Nanobody design against a bacterial isomerase

The target is a bacterial 1-(5-phosphoribosyl)-5-[(5-phosphoribosylamino)methylideneamino] imidazole-4-carboxamide isomerase.

Target sequence: MLILPAIDLIDGRTVRLSQGDYDRKTDYGLDPVEVARGFEAEGAEWLHVVDLDGAKAGSPQNLAVLRAIAQATDLRIEFGGGLRDTAAIEAALNAGAARVVLGSRLAQDLEFAEEVFSRYGERVVAGIDTRNGLVAVHGWLDTGEMRGTELARRLQALGCRRVITTDIAKDGSLEGPDLQGLIDMADAVSIPVIASGGVSNLADLKALKALPAPGVEGVITGKALYEGRFTLAEALAV

Starting nanobody, numbered sequentially along the chain: QVQLVESGGGLVQVGGSLRLSCVVSGSNFILALIGWYRQAPGKRREMVADIAMFGFTNYAGSVKGRFTISRDNAKKTSYLQMNNVKPEDTGVYYCRLRSAGDYWGQGTQVTVSS

Predicted structure:
């Protein structure tokens, strides 16, 4: 099972939001390049980077930090936040992202989704944020309810090659992952699924590894690492 | 090569204060879990305090409110401030660094006298 340590960025600084709420952030005050070097030294292969300024603004705001991380490490970087058009995707790839994570635009514009999956293939990952299994992105509550698994099926049919699924209620928490939600997602699609949210200890990682869901390829972890619930080297050894 | 050097141990009166230091070389200090452990004669080594990569701390119940762990990333140093010491605080104090490896210092003796 792949372990993806996470770096969330505001104003070029490493932060962590509770449940995706910008008013509930923890500012860790460390240089994200130094954090990335540390993860690499502990054996990380992938780095999950979220441009929270970009997500808020609707366009990438921390590409200079992405470039600095890519220049300082050999990590494969997945980068998200504010990537709403092909120009933004190209800018992130050119800055050194191995792949990009797109969110709400994929659900809002299926013609765009099909275009980017066709054009970029494995270099585009769909980020699906859920709350109680329902798609939960800003501005979508008025269009009715859609299950995250249904959105994933539709995106796979359009050429999506990989999904990151986040339980928003557990993101930035230490309350344990949504194991049933991950089983449901892995059953709904035939493409790799990456888990995000709620990991608090090594027992959670063991539970994720033991899931009857071989389609769950990996897990993103941030807060548990930052608070010393385990080291990345310990997580990689599970 | 990772090395941990503790200092600041010695004799202290009951109710007094002492500050231990652990200087680390040869490691990725920023991401490390830094801990202080102690061993009294005839007892097992026990955790006293630790501090995570971003300054989150944990304390043994017996020292909470009396001891403070800190870290200075620029100096690659952890400190254990021991206040209001008690006879049961007597022992050898060890610095521990957990990162890609698990490393221990040689220890520094703390003796609390009445």
């Amino acid at each position: 099972m792949l372990i993806l340590p996470a770096i969330d960025l505001i104003d070029g600084r490493t932060v962590r939001l509770s449940q995706g709420d910008y008013d509930r952030k923890t500012d860790y005050g460390l240089d994200p390049v130094e954090v990335a070097r540390g993860f690499e030294a502990e054996g990380a292969e992938w780095l999950h980077v979220v441009d929270l300024d970009g997500a808020k603004a609707g366009s990438p705001q921390n590409l200079a930090v992405l470039r600095a991380i890519a220049q300082a490490t050999d990590l494969r970087i997945e980068f998200g936040g504010g990537l709403r058009d092909t120009a933004a995707i190209e800018a992130a790839l050119n800055a050194g992202a191995a792949r990009v994570v797109l969110g709400s635009r994929l659900a809002q514009d299926l013609e765009f989704a099909e275009e980017v999956f066709s054009r970029y293939g494995e270099r585009v990952v769909a980020g699906i944020d859920t709350r109680n299994g329902l798609v939960a992105v800003h501005g979508w509550l008025d269009t009715g309810e859609m299950r995250g698994t249904e959105l994933a099926r539709r995106l796979q049919a359009l050429g999506c090659r990989r999904v990151i699924t986040t339980d928003i209620a557990k993101d930035g928490s230490l309350e344990g992952p949504d194991l049933q939600g991950l089983i449901d997602m892995a059953d709904a699609v035939s493409i790799p699924v990456i888990a995000s949210g709620g990991v608090s200890n090594l027992a959670d990682l063991k539970a994720l590894k033991a899931l009857p869901a071989p389609g769950v390829e990996g897990v993103i972890t941030g807060k548990a690492l930052y608070e010393g619930r385990f080291t990345l080297a310990e997580a990689l050894a599970v | 090569q990772v090395q941990l050097v503790e200092s600041g141990g010695g004799l202290v009166q009951v109710g007094g204060s002492l500050r231990l230091s652990c200087v680390v070389s040869g490691s990725n200090f920023i991401l490390a879990l830094i801990g202080w452990y102690r061993q009294a004669p005839g007892k097992r080594r026990e955790m006293v305090a630790d501090i995570a990569m971003f300054g989150f701390t944990n304390y043994a119940g017996s020292v909470k409110g009396r001891f403070t762990i800190s870290r200075d990333n620029a100096k690659k140093t952890s400190y254990l401030q021991m206040n209001n010491v008690k006879p049961e605080d007597t022992g050898v104090y060890y610095c521990r660094l957990r990162s890609a490896g698990d490393y221990w210092g040689q220890g520094t003796q703390v003796t609390v006298s009445s």

All structures and effects on binding here are computed rather than measured, with each verdict resting on how a structure prediction model rates the interface.

1. What does A100G do in the binder's CDR3? Predicted affinity stays about the same, so the starting design remains the incumbent. The alanine rests against target E42, whereas glycine only grazes target E42 and A233. Binder S99 gains a hydrogen bond to that same glutamate, which may make up for the missing methyl group.

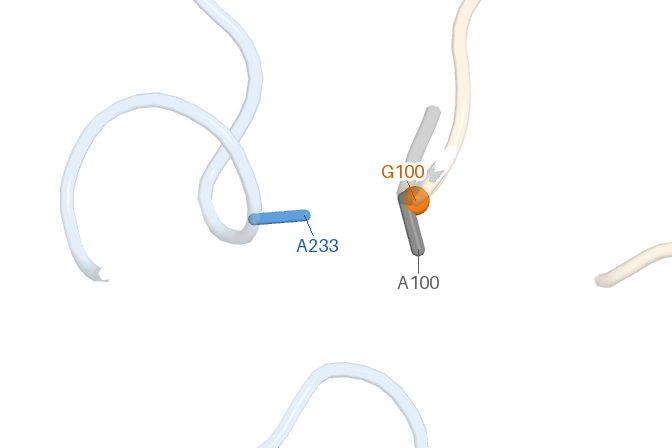
A100G near target A233, with the old binder laid onto the new pose, the old side chain gray, the new residue orange and the target blue. Here and below, any dashes link polar atoms that lie close in one sampled model; only those that persist from model to model count as bonds in the text.

2. How does the binder fare with I30K+A52N+F54L? Computed binding goes down sharply, and the incumbent stays. Before the changes, binder I30 lies against target L30 and E34, binder A52 against target E227, and binder F54 against target L30 and Y226. The variant cannot be placed reliably on the target. Lost hydrophobic packing is a plausible cause, but no single change can be blamed.

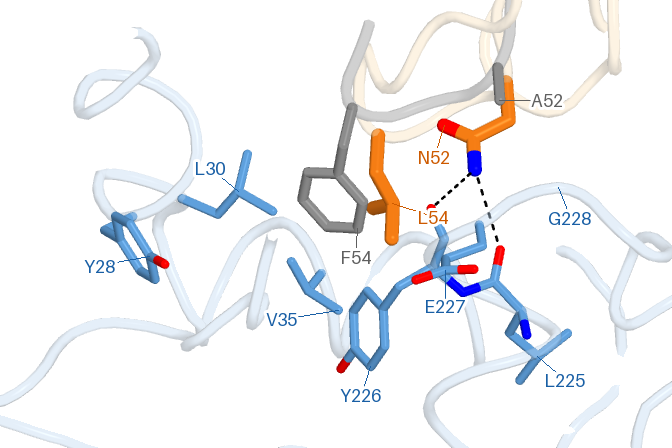
F54L and A52N with target Y28, L30, V35 and L225 through G228.

3. What comes of N28S+L33I in CDR1? The pair is superior by the score, and both changes are carried forward. Binder N28 only brushes target R37, G38 and A41, and serine there makes no lasting contact. Binder L33 hardly reaches target G228, while isoleucine settles against target G228 and T231. Its branching near the backbone may fit this loop better, though the round does not separate the two changes.

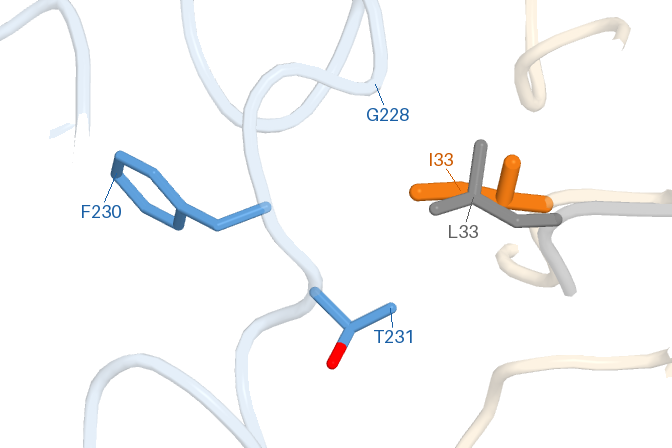
L33I with target G228, F230 and T231.

4. What happens when CDR3 takes R98V+S99D+A100P? Predicted affinity is much lower than the incumbent's, and the changes are dropped. Binder R98 forms a salt bridge with target E234, while binder S99 and A100 only skim the surface. The variant has no trustworthy pose, so chemistry offers the only clues: valine removes the positive charge, aspartate adds a negative one near target glutamates, and proline may distort the loop.

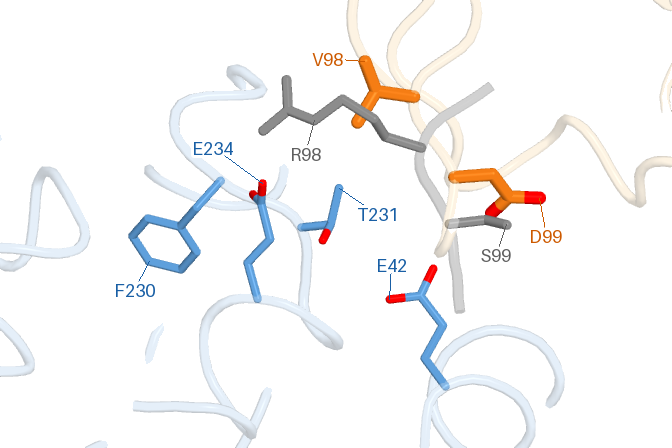
R98V and S99D with target E42, F230, T231 and E234.

5. How does L31I in CDR1 affect the complex? It is predicted to stabilize the complex greatly, giving a new incumbent. Leucine sits against target V35, G38 and F39 on a helix. Isoleucine keeps those contacts and adds target E42, and binder I30 now reaches target V35. Because the two side chains are isomers, the gain probably comes from shape, with isoleucine nesting better where the target's glycine leaves room.

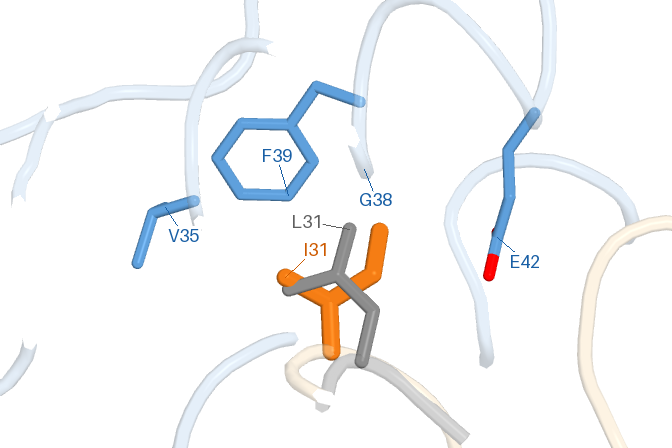
L31I with target V35, G38, F39 and E42.

6. Does F56Y in CDR2 make a difference? Computed binding is essentially unchanged, and the incumbent keeps its phenylalanine. Either ring leans on target E227, and the added hydroxyl finds no new partner, which may be why it neither helps nor hurts.

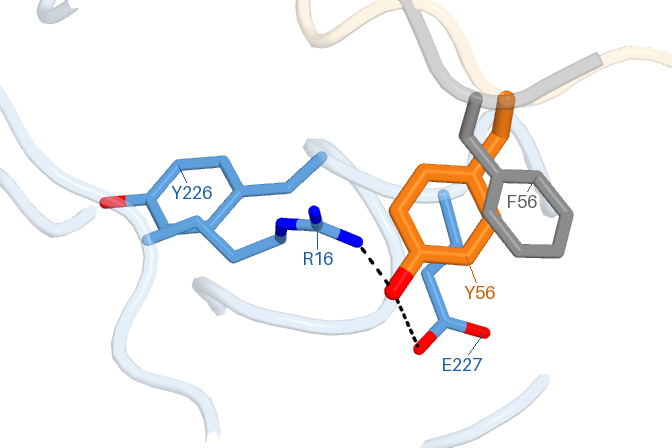
F56Y with target R16, Y226 and E227.

7. Where does I33M+A52V+F54E leave the binder? It is far inferior by the score, so the incumbent stands. Binder I33 originally meets target G228 and T231, binder A52 meets target E227, and binder F54 nestles among target T14, V15, R16, L30 and Y226. No dependable pose emerges after the changes. A charge in the ring's place may be costly, and valine may crowd its site, but neither idea is tested alone.

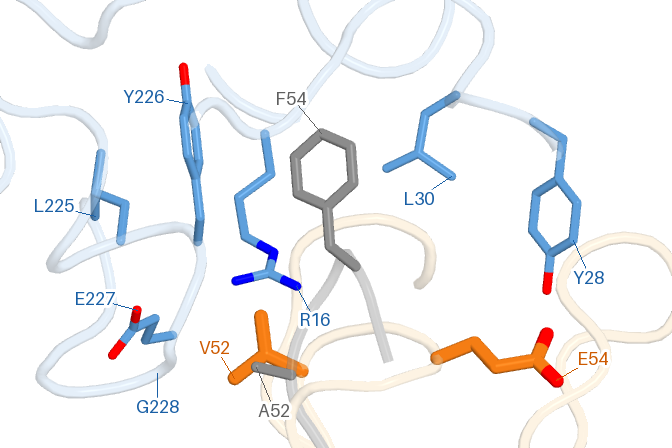
F54E and A52V, laid onto the earlier design's pose, with target R16, Y28, L30 and L225 through G228.

8. What is the effect of F54M+S99L on the binder? Predicted affinity is far lower, and neither change is kept. Methionine touches the same target residues as phenylalanine and adds a backbone hydrogen bond with target Y226. Leucine presses on target E42, which serine only grazes, while binder A100 trades its packing there for a backbone hydrogen bond. Binder M53 also gains target F39. These contacts do not explain the loss.

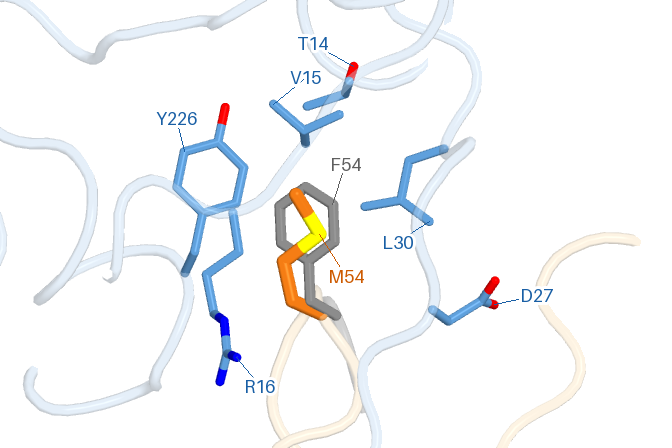
F54M with target T14, V15, R16, D27, L30 and Y226.

9. How does I30V+I31T+G55D compare with the incumbent? Computed binding goes up, and the variant becomes the incumbent. Binder V30 keeps the isoleucine's contacts with target L30, E34 and V35. Binder T31 still fits against target V35, G38 and F39, but now hydrogen-bonds to target E42. Binder D55 hydrogen-bonds to target Y28, where glycine has no steady partner. Elsewhere, binder M53 gains target F39 and binder A100 loses its packing on target E42. Adding polar bonds around largely preserved packing may account for the gain, though the credit belongs to the set.

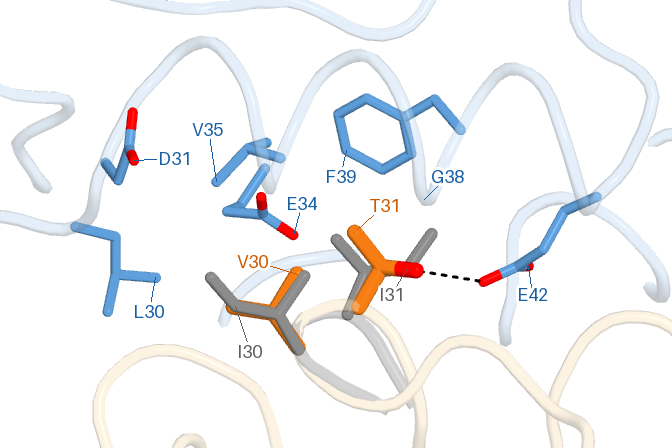
I31T and I30V with target L30, E34, V35, G38, F39 and E42.

10. What follows from F54D+R98Q+S99M? The set is predicted to destabilize the complex and is left behind. Of the ring's partners, binder D54 retains only target Y226, adding a backbone hydrogen bond to it. Binder Q98 gives up the salt bridge to target E234, and binder D55 loses its bond to target Y28. Binder M99 makes firmer contact than serine, on target G38 and E42, but apparently too little to compensate.

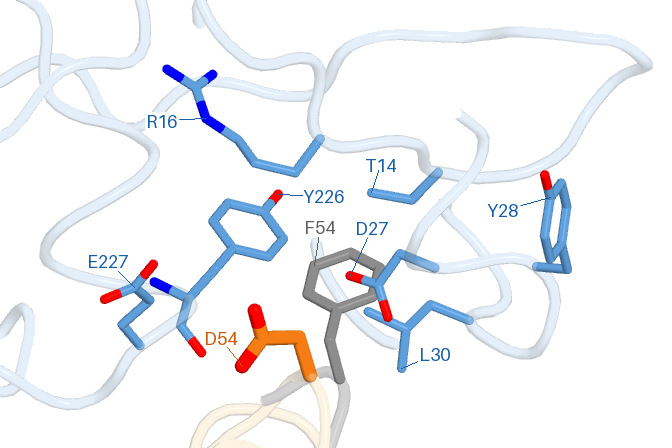
F54D with target T14, R16, Y28, L30 and Y226.

11. What if the binder carries tryptophans through F54W+R98W? Computed binding goes down steeply, and the incumbent holds. Binder W54 keeps the phenylalanine's neighbors and adds target Y28, yet binder D55 loses its hydrogen bond to that tyrosine. Binder W98 lies on target T231 and E234 with no salt bridge. Binder V30 also slips off target V35, while binder A100 regains target E42. The extra bulk seems a poor exchange for the polar bonds.

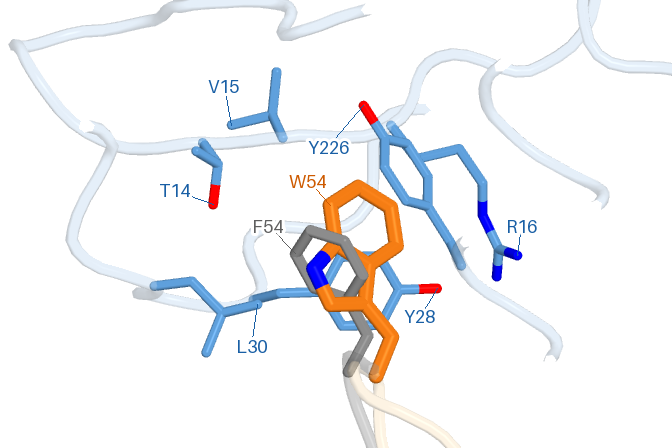
F54W with target T14, V15, R16, Y28, L30 and Y226.

12. How does T31I+R98D turn out? It is much inferior by the score and is discarded. Binder I31 replaces the hydrogen bond to target E42 with packing, and contacts shift at binder M53 and A100. Binder D98 touches target T231 but puts a negative charge beside target E234, the arginine's salt-bridge partner. Since isoleucine does well in round 5, charge repulsion is the likelier main cause, though it is not isolated.

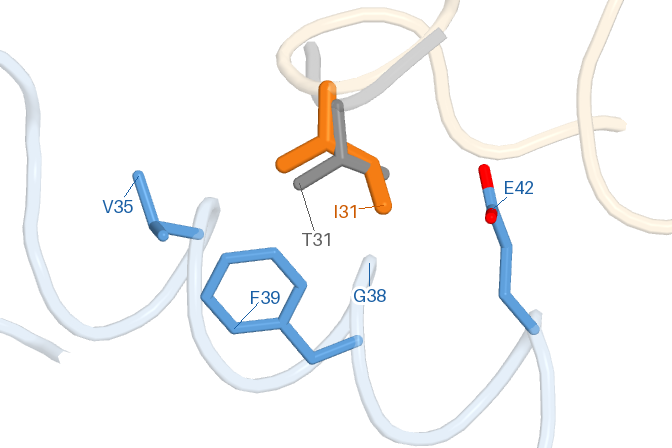
T31I with target V35, G38, F39 and E42.

13. And what about T31I+F54E? Predicted affinity is far lower, leaving the incumbent in place. Binder I31 again forgoes the hydrogen bond to target E42. Binder E54 forms a salt bridge with target R16 and a hydrogen bond to target T14, but lacks the ring's packing on target V15 and Y226. Binder V30 and M53 both lose target V35, and binder D55 loses target Y28. Even a well-paired charge appears unable to offset these losses.

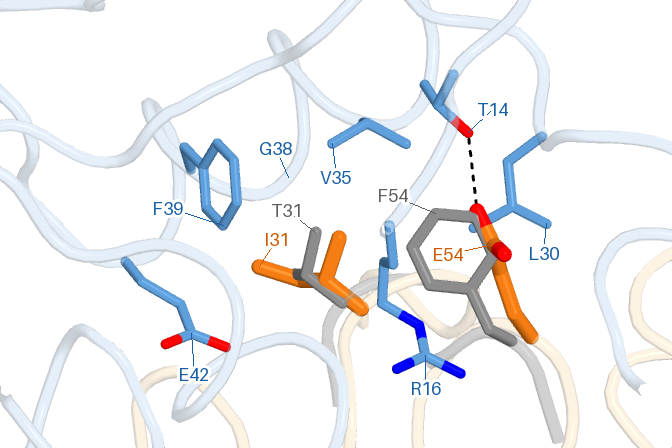
F54E and T31I with target T14, R16, L30, V35, G38, F39 and E42.

14. What does F54L+N58D+A100L bring? Computed binding goes down, so none of the changes is adopted. Binder L54 keeps most of the ring's partners, exchanging target T14 for G29. Binder D58 loses the asparagine's faint touch on target E227, while binder L100 sits more firmly than alanine on target E42. Binder M53 gains a backbone hydrogen bond with target Y226, but binder D55 loses its bond to target Y28. Leucine may be an imperfect stand-in for a flat ring, although the other changes could contribute.

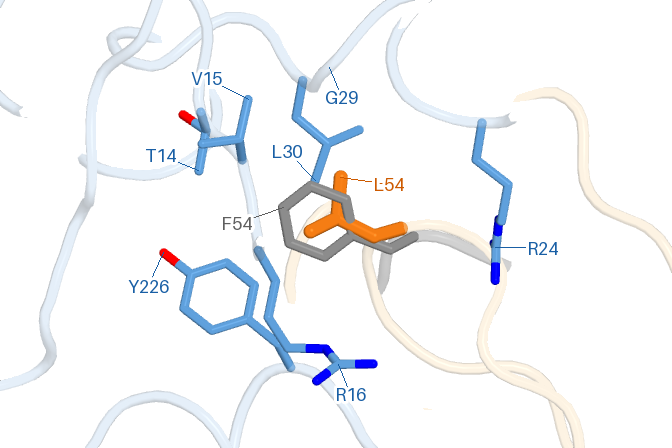
F54L with target T14, V15, R16, G29, L30 and Y226.

15. How does the complex respond to T31R+F54L in the binder? The pair is predicted to destabilize it severely, and the incumbent remains. Binder T31 fits closely against the target helix at G38, and binder F54 lies between target loop residues and Y226, but the variant's placement is too uncertain to assign contacts. With F54L also present in the milder loss of round 14, a reasonable guess is that arginine is too long for the threonine's site.

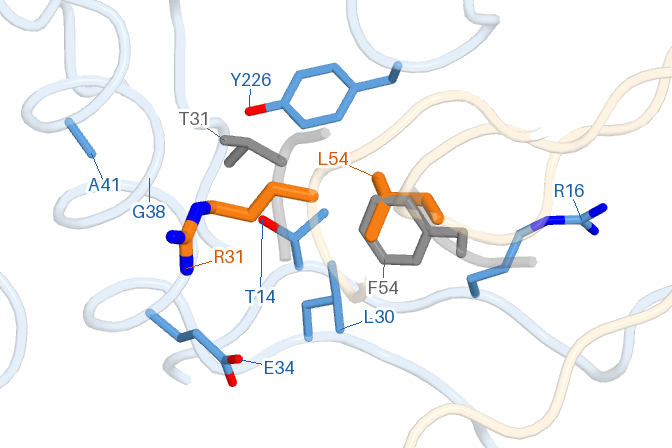
F54L and T31R with target T14, R16, L30, E34, G38, A41 and Y226.

16. What does F54W do by itself? Predicted affinity is lower, and the incumbent keeps F54. Both rings contact target T14, V15, R16, L30 and Y226, but with tryptophan the hydrogen bond from binder D55 to target Y28 disappears. The larger ring may nudge its neighbor out of position. The heavier loss in round 11 suggests that R98W does additional harm there.

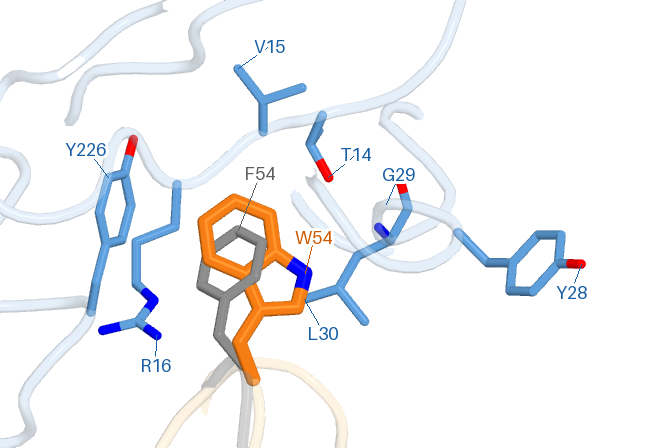
F54W with target T14, V15, R16, Y28, L30 and Y226.

The best design overall is the incumbent from round 9. It carries N28S+I30V+L31T+L33I+G55D, and its predicted affinity is far higher than the starting nanobody's, with a confidently modelled interface.

Final sequence: QVQLVESGGGLVQVGGSLRLSCVVSGSSFVTAIIGWYRQAPGKRREMVADIAMFDFTNYAGSVKGRFTISRDNAKKTSYLQMNNVKPEDTGVYYCRLRSAGDYWGQGTQVTVSS

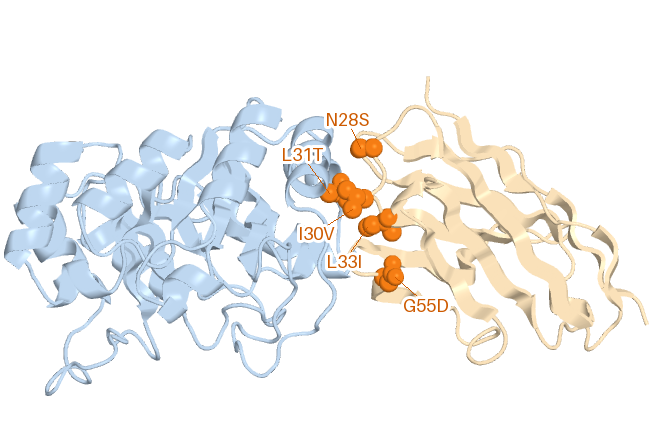
The whole final complex, with the target pale blue, the binder pale orange and the side chains that differ from the start as orange spheres.

What does this target want from a binder? In CDR1, the predictions favor compact side chains that branch near the backbone. The clearest case is binder position 31, facing target V35, G38 and F39: isoleucine far outdoes leucine, and threonine, as part of a favorable set, adds a hydrogen bond to target E42. Valine or isoleucine at binder position 30 covers target L30, E34 and V35, while binder I33 meets target G228, F230 and T231.

In CDR2, they favor phenylalanine at binder position 54, among target T14, V15, R16, L30 and Y226. It is flanked by binder M53 on the target's hydrophobic surface and binder D55 bonded to target Y28. Binder A52 and an aromatic at position 56, either phenylalanine or tyrosine, rest on target E227. In CDR3, they favor the positive charge of binder R98 opposite target E234, while the methyl group of binder A100 appears dispensable in the starting design.

The predictions argue against replacing binder F54 or R98, since every variant that does so falls behind, although only F54W is tested alone. They also suggest avoiding an acid facing target E234, long charged side chains at binder positions 30 and 31, and added bulk that comes at the price of an existing hydrogen bond or salt bridge.